# Mutating an antibody Fv against Rad50

The target is the DNA repair protein Rad50 from Arcobacteraceae, or possibly one domain of it.

Target sequence: MITIQMKLKDIIEKIMIPESKTFLNELDEMINNNTSTDDDLEAKKDMEYFLEELQTILKTIDNNQLNDKEAEEIYEKINFMLEMHHNEHLDNEI

Starting design: VH: EVQLVESGGGLVKPGGSLKLSCAASGFTFSDWPMSWVRQTPEKRLELVAHILSVLGAKYYPDTVKGRFTISRDNAKNTLYLQMSSLKSEDTAMYYCTRDSPEPDGLDYWGQGTTLTVSS VL: DIVMTQSHKFMSTSVGDRVSITCKASQDIGSDLAWYQQRPGQSPKLLIYSASSRQTGVPDRFTGSGSGTDFTFTISSVQAEDLAVYYCQQSYDVIGTFGGGTKLEIK

All structures and changes in binding described here are computed predictions, not measurements.

## 1. Heavy serine 53 to alanine

Mutating heavy serine 53 to alanine in CDR-H2 (each chain is numbered sequentially) gives a better predicted binder than the starting design. Ser53 hydrogen bonds to target Glu53 through both its backbone and its side chain. Alanine has no hydroxyl and keeps only the backbone bond. Elsewhere, heavy Ala57 loses its packing against target Ile57, and heavy Glu102 comes close to the like-charged target Glu52.

These changes do not explain the gain, although they suggest that the serine hydroxyl is dispensable. The Ala53 variant becomes the running best.

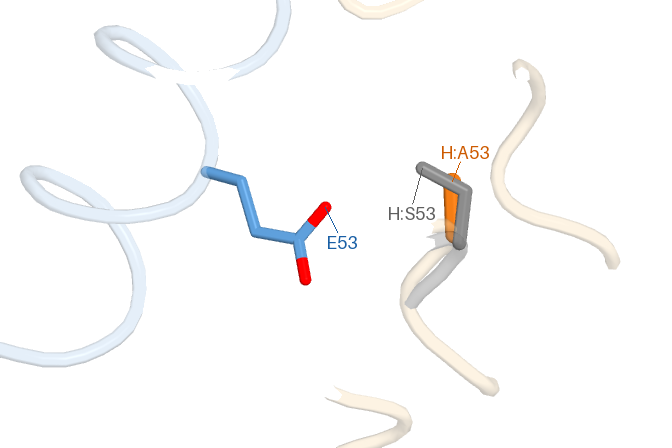
Heavy serine 53 to alanine beside target Glu53, with the old side chain in gray, the new one in orange and the target in blue. In every panel, a dashed line is a polar contact in that particular model; some don't hold up in repeat predictions, and the text doesn't count them.

## 2. Heavy glutamate 102 to aspartate

Changing heavy glutamate 102 to aspartate, in CDR-H3, is predicted to leave binding about the same. Glu102 lies near target Glu52, where the negative charges should repel. Aspartate carries the same charge on a shorter side chain and makes no consistent contact with the target. The repulsion may simply be too weak to matter, as is common between flexible side chains exposed to water. The running best keeps Glu102.

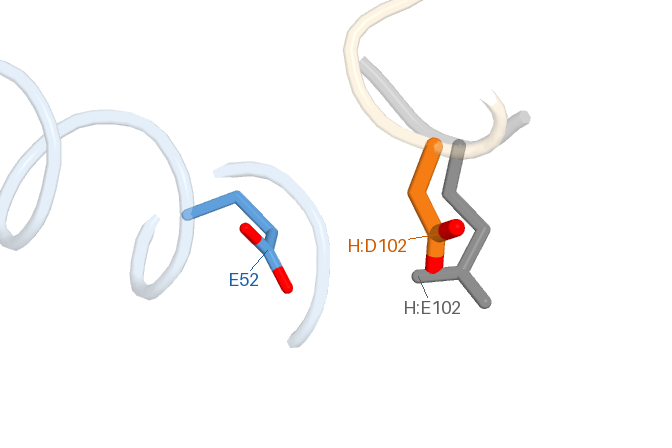
Heavy glutamate 102 to aspartate, shown with target Glu52.

## 3. Heavy leucine 55 to lysine

The variant with heavy leucine 55 changed to lysine is a far poorer predicted binder. In CDR-H2 of the running best, Leu55 packs against target Phe50, Ile57, Ile74 and Ile78, as well as Glu53, while its backbone hydrogen bonds to Glu53 and Lys77. With lysine, the complex cannot be modelled reliably, so there are no new contacts to interpret.

The old contacts describe a largely hydrophobic pocket. Lysine probably suits it badly because it replaces a branched hydrocarbon with a long chain whose charged tip needs water or a polar partner. Leu55 stays.

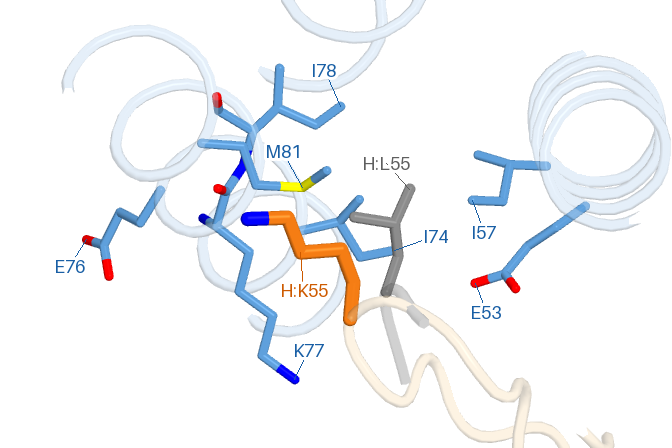
Heavy leucine 55 to lysine, laid onto the earlier design's pose among target Glu53, Ile57, Ile74, Lys77 and Ile78.

## 4. Heavy tyrosine 59 to phenylalanine

Mutating heavy tyrosine 59 to phenylalanine, at the end of CDR-H2, is predicted to impair binding severely. Tyr59 hydrogen bonds to target Thr60 and packs against Thr60 and Leu66. Phenylalanine still rests on Thr60 but loses both the hydrogen bond and the Leu66 contact.

The effects spread along the loop. Heavy Leu52 no longer packs against target Thr56, heavy Leu55 loses target Ile74, and the backbone hydrogen bond to target Lys77 passes from heavy Leu55 to heavy Val54. Since the mutation removes only a hydroxyl, that group probably helps to seat both the ring and the loop around it. The running best retains tyrosine.

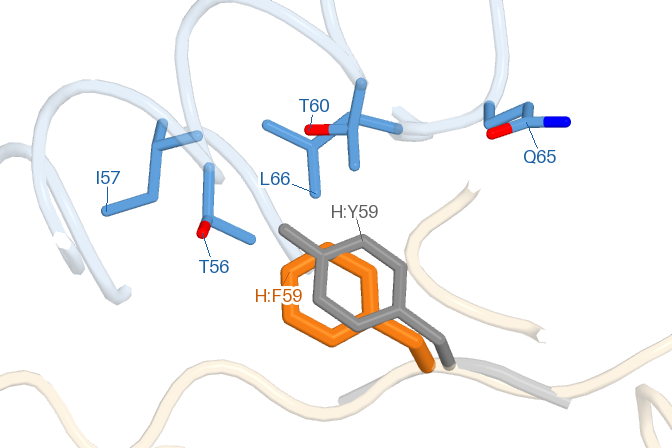
Heavy tyrosine 59 to phenylalanine, with target Thr56, Ile57, Thr60, Gln65 and Leu66.

## 5. Heavy leucine 55 to serine

With heavy leucine 55 mutated to serine, the design is far inferior by the score. No dependable binding arrangement emerges. Serine is uncharged, so charge alone cannot account for the sensitivity of this position. Its small, polar side chain would leave much of the space among target Phe50, Ile57, Ile74 and Ile78 empty, which suggests that the pocket needs nonpolar bulk. The mutation is dropped.

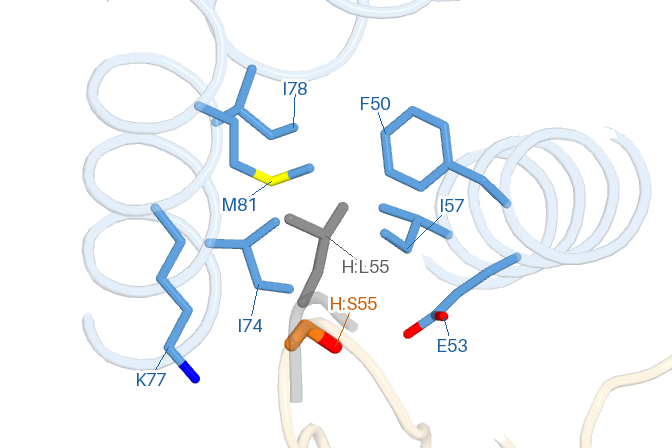
Heavy leucine 55 to serine among target Phe50, Ile57, Ile74 and Ile78.

## 6. Heavy leucine 55 to aspartate

Heavy leucine 55 to aspartate yields a much poorer predicted binder. Again, the antibody cannot be placed on the target with confidence. Aspartate branches at the same carbon as leucine, but ends in a carboxylate where leucine has methyl groups. Burying that charge among hydrophobic residues, close to target Glu53, is likely to be costly, and nearby target Lys77 apparently offers no rescue. The running best is unchanged.

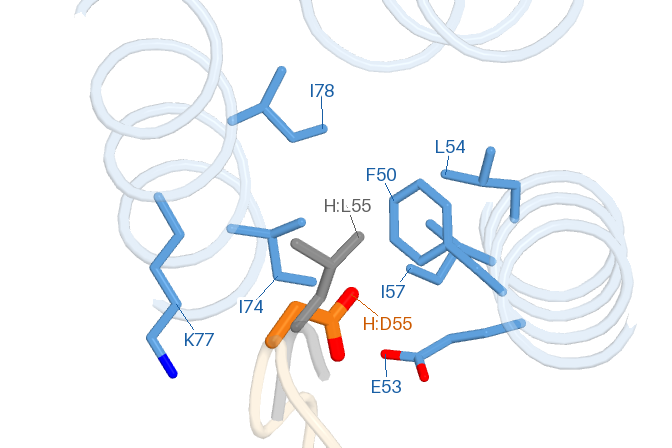
Heavy leucine 55 to aspartate, laid onto the earlier design's pose with target Phe50, Glu53, Ile57, Ile74, Lys77 and Ile78.

## 7. Light aspartate 93 to threonine

Replacing light aspartate 93 with threonine, in CDR-L3, is predicted to impair binding greatly. Asp93 hydrogen bonds to Gln65 in a target loop, whereas the threonine variant gives no trustworthy model of the complex.

Threonine can also form hydrogen bonds, but it is neutral and branches next to the backbone, so it may fail to reach Gln65 or may alter the shape of CDR-L3. The loss of this contact alone does not clearly explain so large an effect. Asp93 is kept.

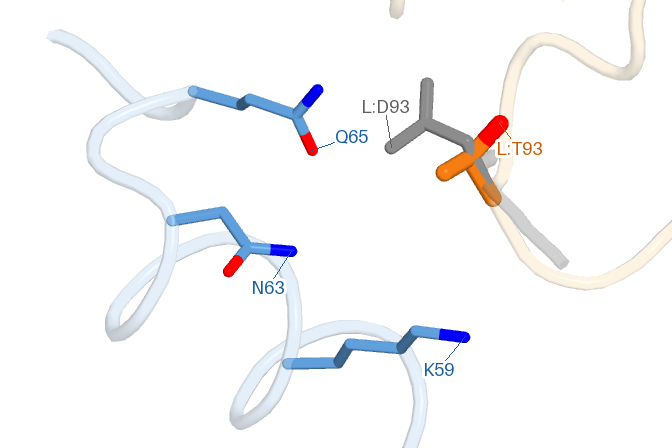
Light aspartate 93 to threonine near target Lys59, Asn63 and Gln65.

## 8. Light tyrosine 92 to tryptophan

The variant carrying light tyrosine 92 to tryptophan is about equal to the running best by the score. This CDR-L3 residue hydrogen bonds to target Lys59 through its backbone, and tryptophan does the same. The larger ring finds no additional contact, so the side chain seems to contribute little here. Tyr92 remains in place.

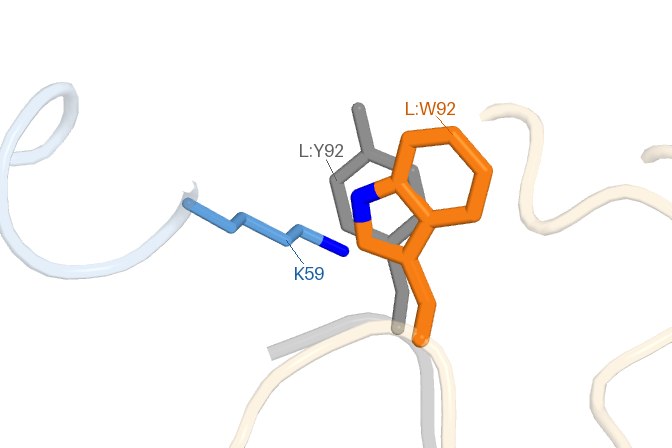
Light tyrosine 92 to tryptophan beside target Lys59.

## 9. Heavy alanine 57 to tyrosine

A far poorer predicted binder results from mutating heavy alanine 57 to tyrosine. The methyl group of Ala57, in CDR-H2, packs against target Ile74. With tyrosine, the position of the antibody on the target becomes uncertain. A plausible inference is that the loop lies so close to the target here that an aromatic ring cannot fit without displacing it. The running best keeps alanine.

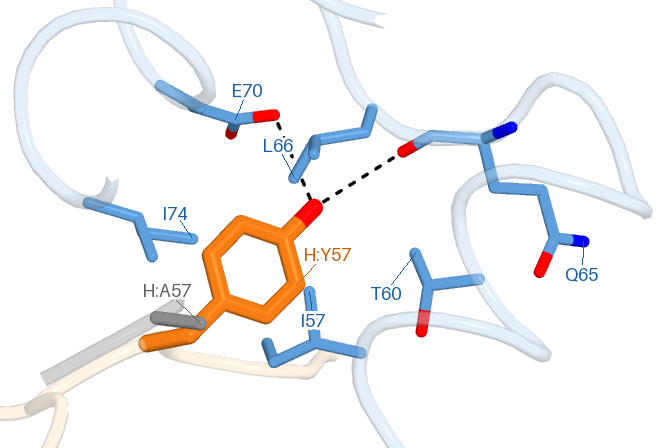
Heavy alanine 57 to tyrosine, with target Ile57, Thr60, Leu66, Glu70 and Ile74.

## 10. Heavy glycine 56 to glutamate

Mutating heavy glycine 56 to glutamate is predicted to improve binding. Gly56, in CDR-H2, only grazes target Glu53 and Lys77. Glutamate supplies a side chain that forms a salt bridge with Lys77. In addition, heavy Ala57 regains its packing against target Ile57, and heavy Lys65 in the framework forms a salt bridge with target Glu70. The backbone hydrogen bond from heavy Leu55 to Lys77 is lost.

The new charge pair with Lys77 is the most direct explanation, though the other shifts may contribute. Compare aspartate at heavy position 55: an acid appears to be useful at the rim of the pocket, where it can meet a lysine, and harmful inside it. This variant, with Ala53 and Glu56, becomes the running best.

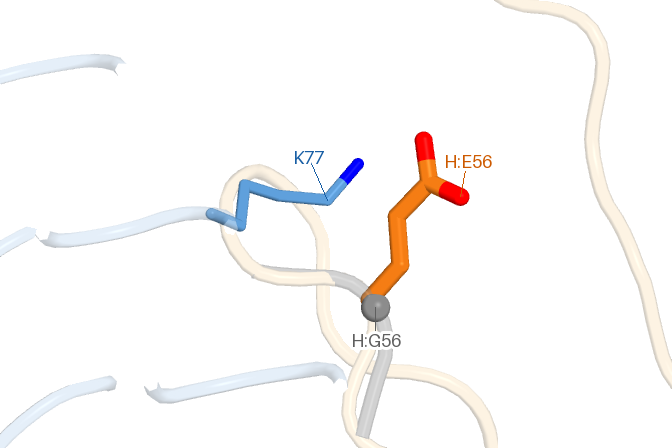
Heavy glycine 56 to glutamate, shown with target Lys77.

## 11. Heavy aspartate 31 to lysine

The variant with heavy aspartate 31 changed to lysine is superior by the score. Asp31, in CDR-H1, sits near target Glu42 and Asp46, placing a negative charge against an acidic patch. Lysine forms salt bridges with both residues and also packs against Asp46. Heavy Val54 gains a contact with target Met81 as well.

Reversing the charge probably helps by removing a repulsion and creating an attraction in the same step. Lys31 joins Ala53 and Glu56 in the running best.

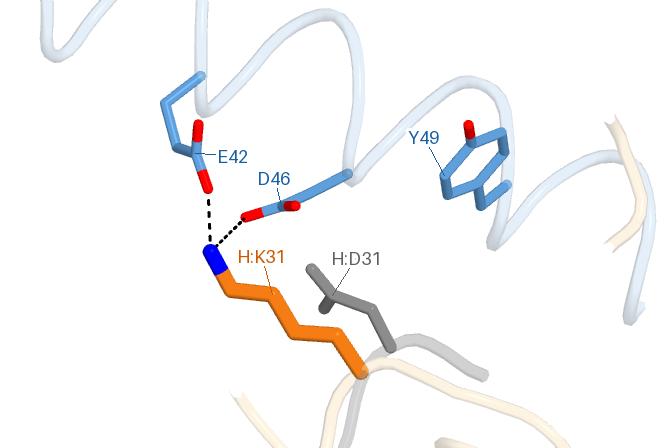
Heavy aspartate 31 to lysine, with target Glu42, Asp46 and Tyr49.

## 12. Light tyrosine 92 to asparagine

Light tyrosine 92 to asparagine makes little difference to predicted binding. The backbone hydrogen bond to target Lys59 survives, just as it does with tryptophan. Because a large aromatic residue and a small polar one both match tyrosine, this position appears to act mainly through its backbone. The mutation is not carried forward.

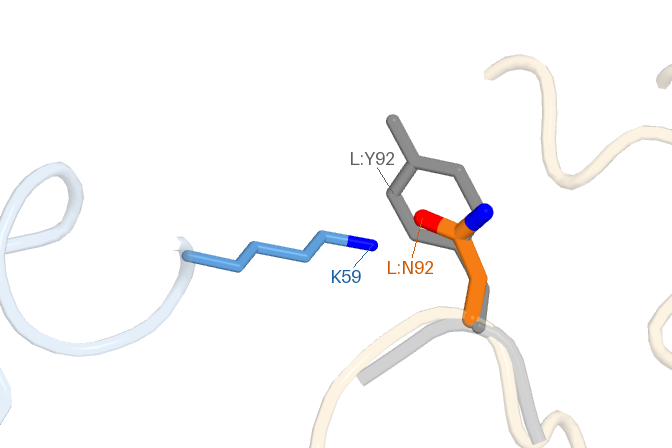
Light tyrosine 92 to asparagine beside target Lys59.

## 13. Heavy tyrosine 59 to asparagine

Changing heavy tyrosine 59 to asparagine makes the design far inferior by the score. Where tyrosine hydrogen bonds to target Thr60 and packs against Thr60 and Leu66, the shorter asparagine merely brushes Thr60 and Gln65. The light chain suffers too: Asp93 loses its hydrogen bond to target Gln65, and Val94 its packing against target Thr60. Heavy Val54 picks up packing against target Glu53, evidently without making up the loss.

Phenylalanine offers the ring without the polar group, and asparagine a polar group without the ring. Together they suggest that the site needs both, with the ring holding the hydroxyl at the proper distance. Tyr59 stays.

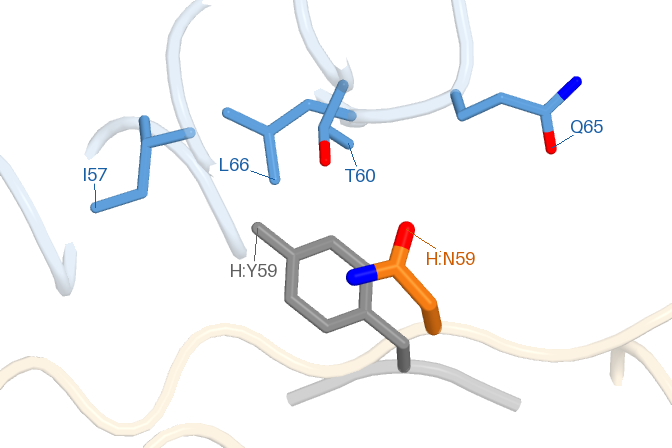
Heavy tyrosine 59 to asparagine, with target Ile57, Thr60, Gln65 and Leu66.

## 14. Heavy leucine 55 to tyrosine

Mutation of heavy leucine 55 to tyrosine is predicted to impair binding substantially. Tyrosine keeps the packing against target Phe50, Ile57 and Ile78 and extends to Met16, Leu54 and Met81. However, it loses target Ile74 and the backbone hydrogen bond to target Glu53, and heavy Val54 no longer packs against Met81.

Touching more residues is not the same as fitting better. The larger ring probably shifts the loop backbone and may bury its hydroxyl without a partner. The pocket thus seems to select for size and shape as well as nonpolar character. Leucine is retained.

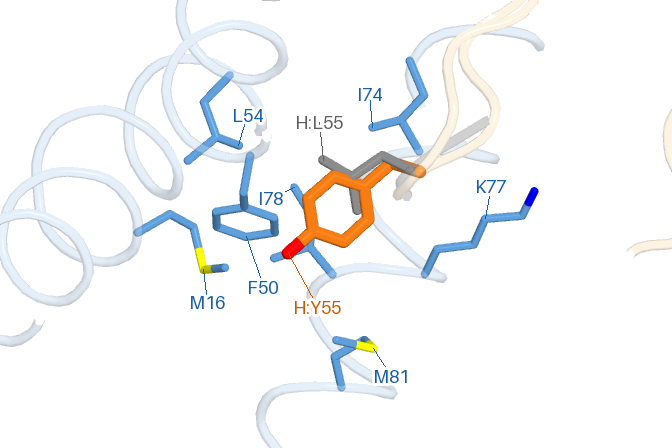
Heavy leucine 55 to tyrosine among target Met16, Phe50, Leu54, Ile74, Ile78 and Met81.

## 15. Heavy leucine 55 to arginine

With heavy leucine 55 replaced by arginine, the variant is a much poorer predicted binder. No reliable complex is obtained. Arginine is longer than leucine and ends in a broad, charged group, so it is probably mismatched to the pocket among target Phe50, Ile57, Ile74 and Ile78 in both shape and polarity. The running best stands.

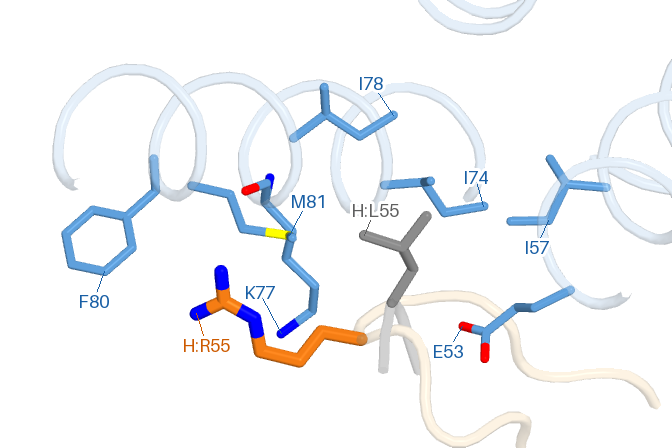
Heavy leucine 55 to arginine, laid onto the earlier design's pose with target Glu53, Ile57, Ile74, Lys77, Ile78 and Met81.

## The final design

The best design overall is variant 11, which combines three heavy-chain mutations: serine 53 to alanine, glycine 56 to glutamate and aspartate 31 to lysine. It is a far better predicted binder than the starting design, and its interface is modelled with confidence.

Final design: VH: EVQLVESGGGLVKPGGSLKLSCAASGFTFSKWPMSWVRQTPEKRLELVAHILAVLEAKYYPDTVKGRFTISRDNAKNTLYLQMSSLKSEDTAMYYCTRDSPEPDGLDYWGQGTTLTVSS VL: DIVMTQSHKFMSTSVGDRVSITCKASQDIGSDLAWYQQRPGQSPKLLIYSASSRQTGVPDRFTGSGSGTDFTFTISSVQAEDLAVYYCQQSYDVIGTFGGGTKLEIK

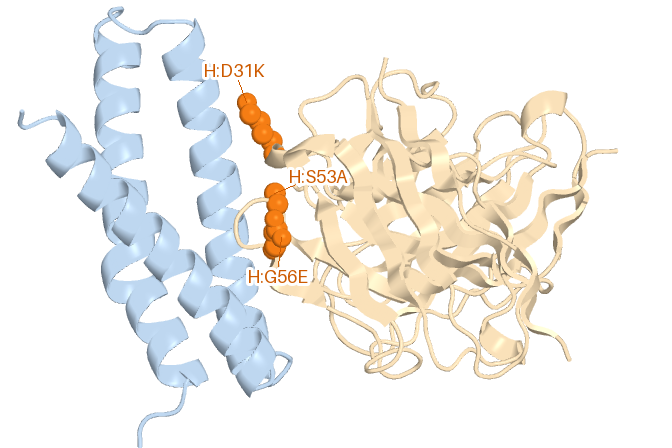
The whole final complex, with the target in pale blue, the binder in pale orange and the side chains that differ from the start as orange spheres.

## What this target wants from a binder

The predictions favor a snug, largely nonpolar fit between CDR-H2 and the target's helices. Heavy Leu55 is central, occupying the pocket formed by target Phe50, Ile57, Ile74 and Ile78. Charged, small polar and large aromatic replacements all fare far worse. Around it, heavy Leu52, Val54 and Ala57 extend the packing, and the backbone of heavy residues 53 to 55 hydrogen bonds to target Glu53. Alanine is preferred to serine at heavy position 53, and to the bulky tyrosine at heavy position 57.

Near target Thr60, Gln65 and Leu66, the predictions favor heavy Tyr59, with both its ring and its hydroxyl, and light Asp93 over threonine. Light position 92 contacts target Lys59 through its backbone and accepts quite different side chains, while heavy position 102 takes either acid.

Around the edge, the predictions favor complementary charge: lysine at heavy position 31 facing target Glu42 and Asp46, and glutamate at heavy position 56 facing target Lys77. They disfavor an acid opposite the Glu42 and Asp46 patch, extra bulk where CDR-H2 already fits closely, and a charge of either sign inside the hydrophobic pocket.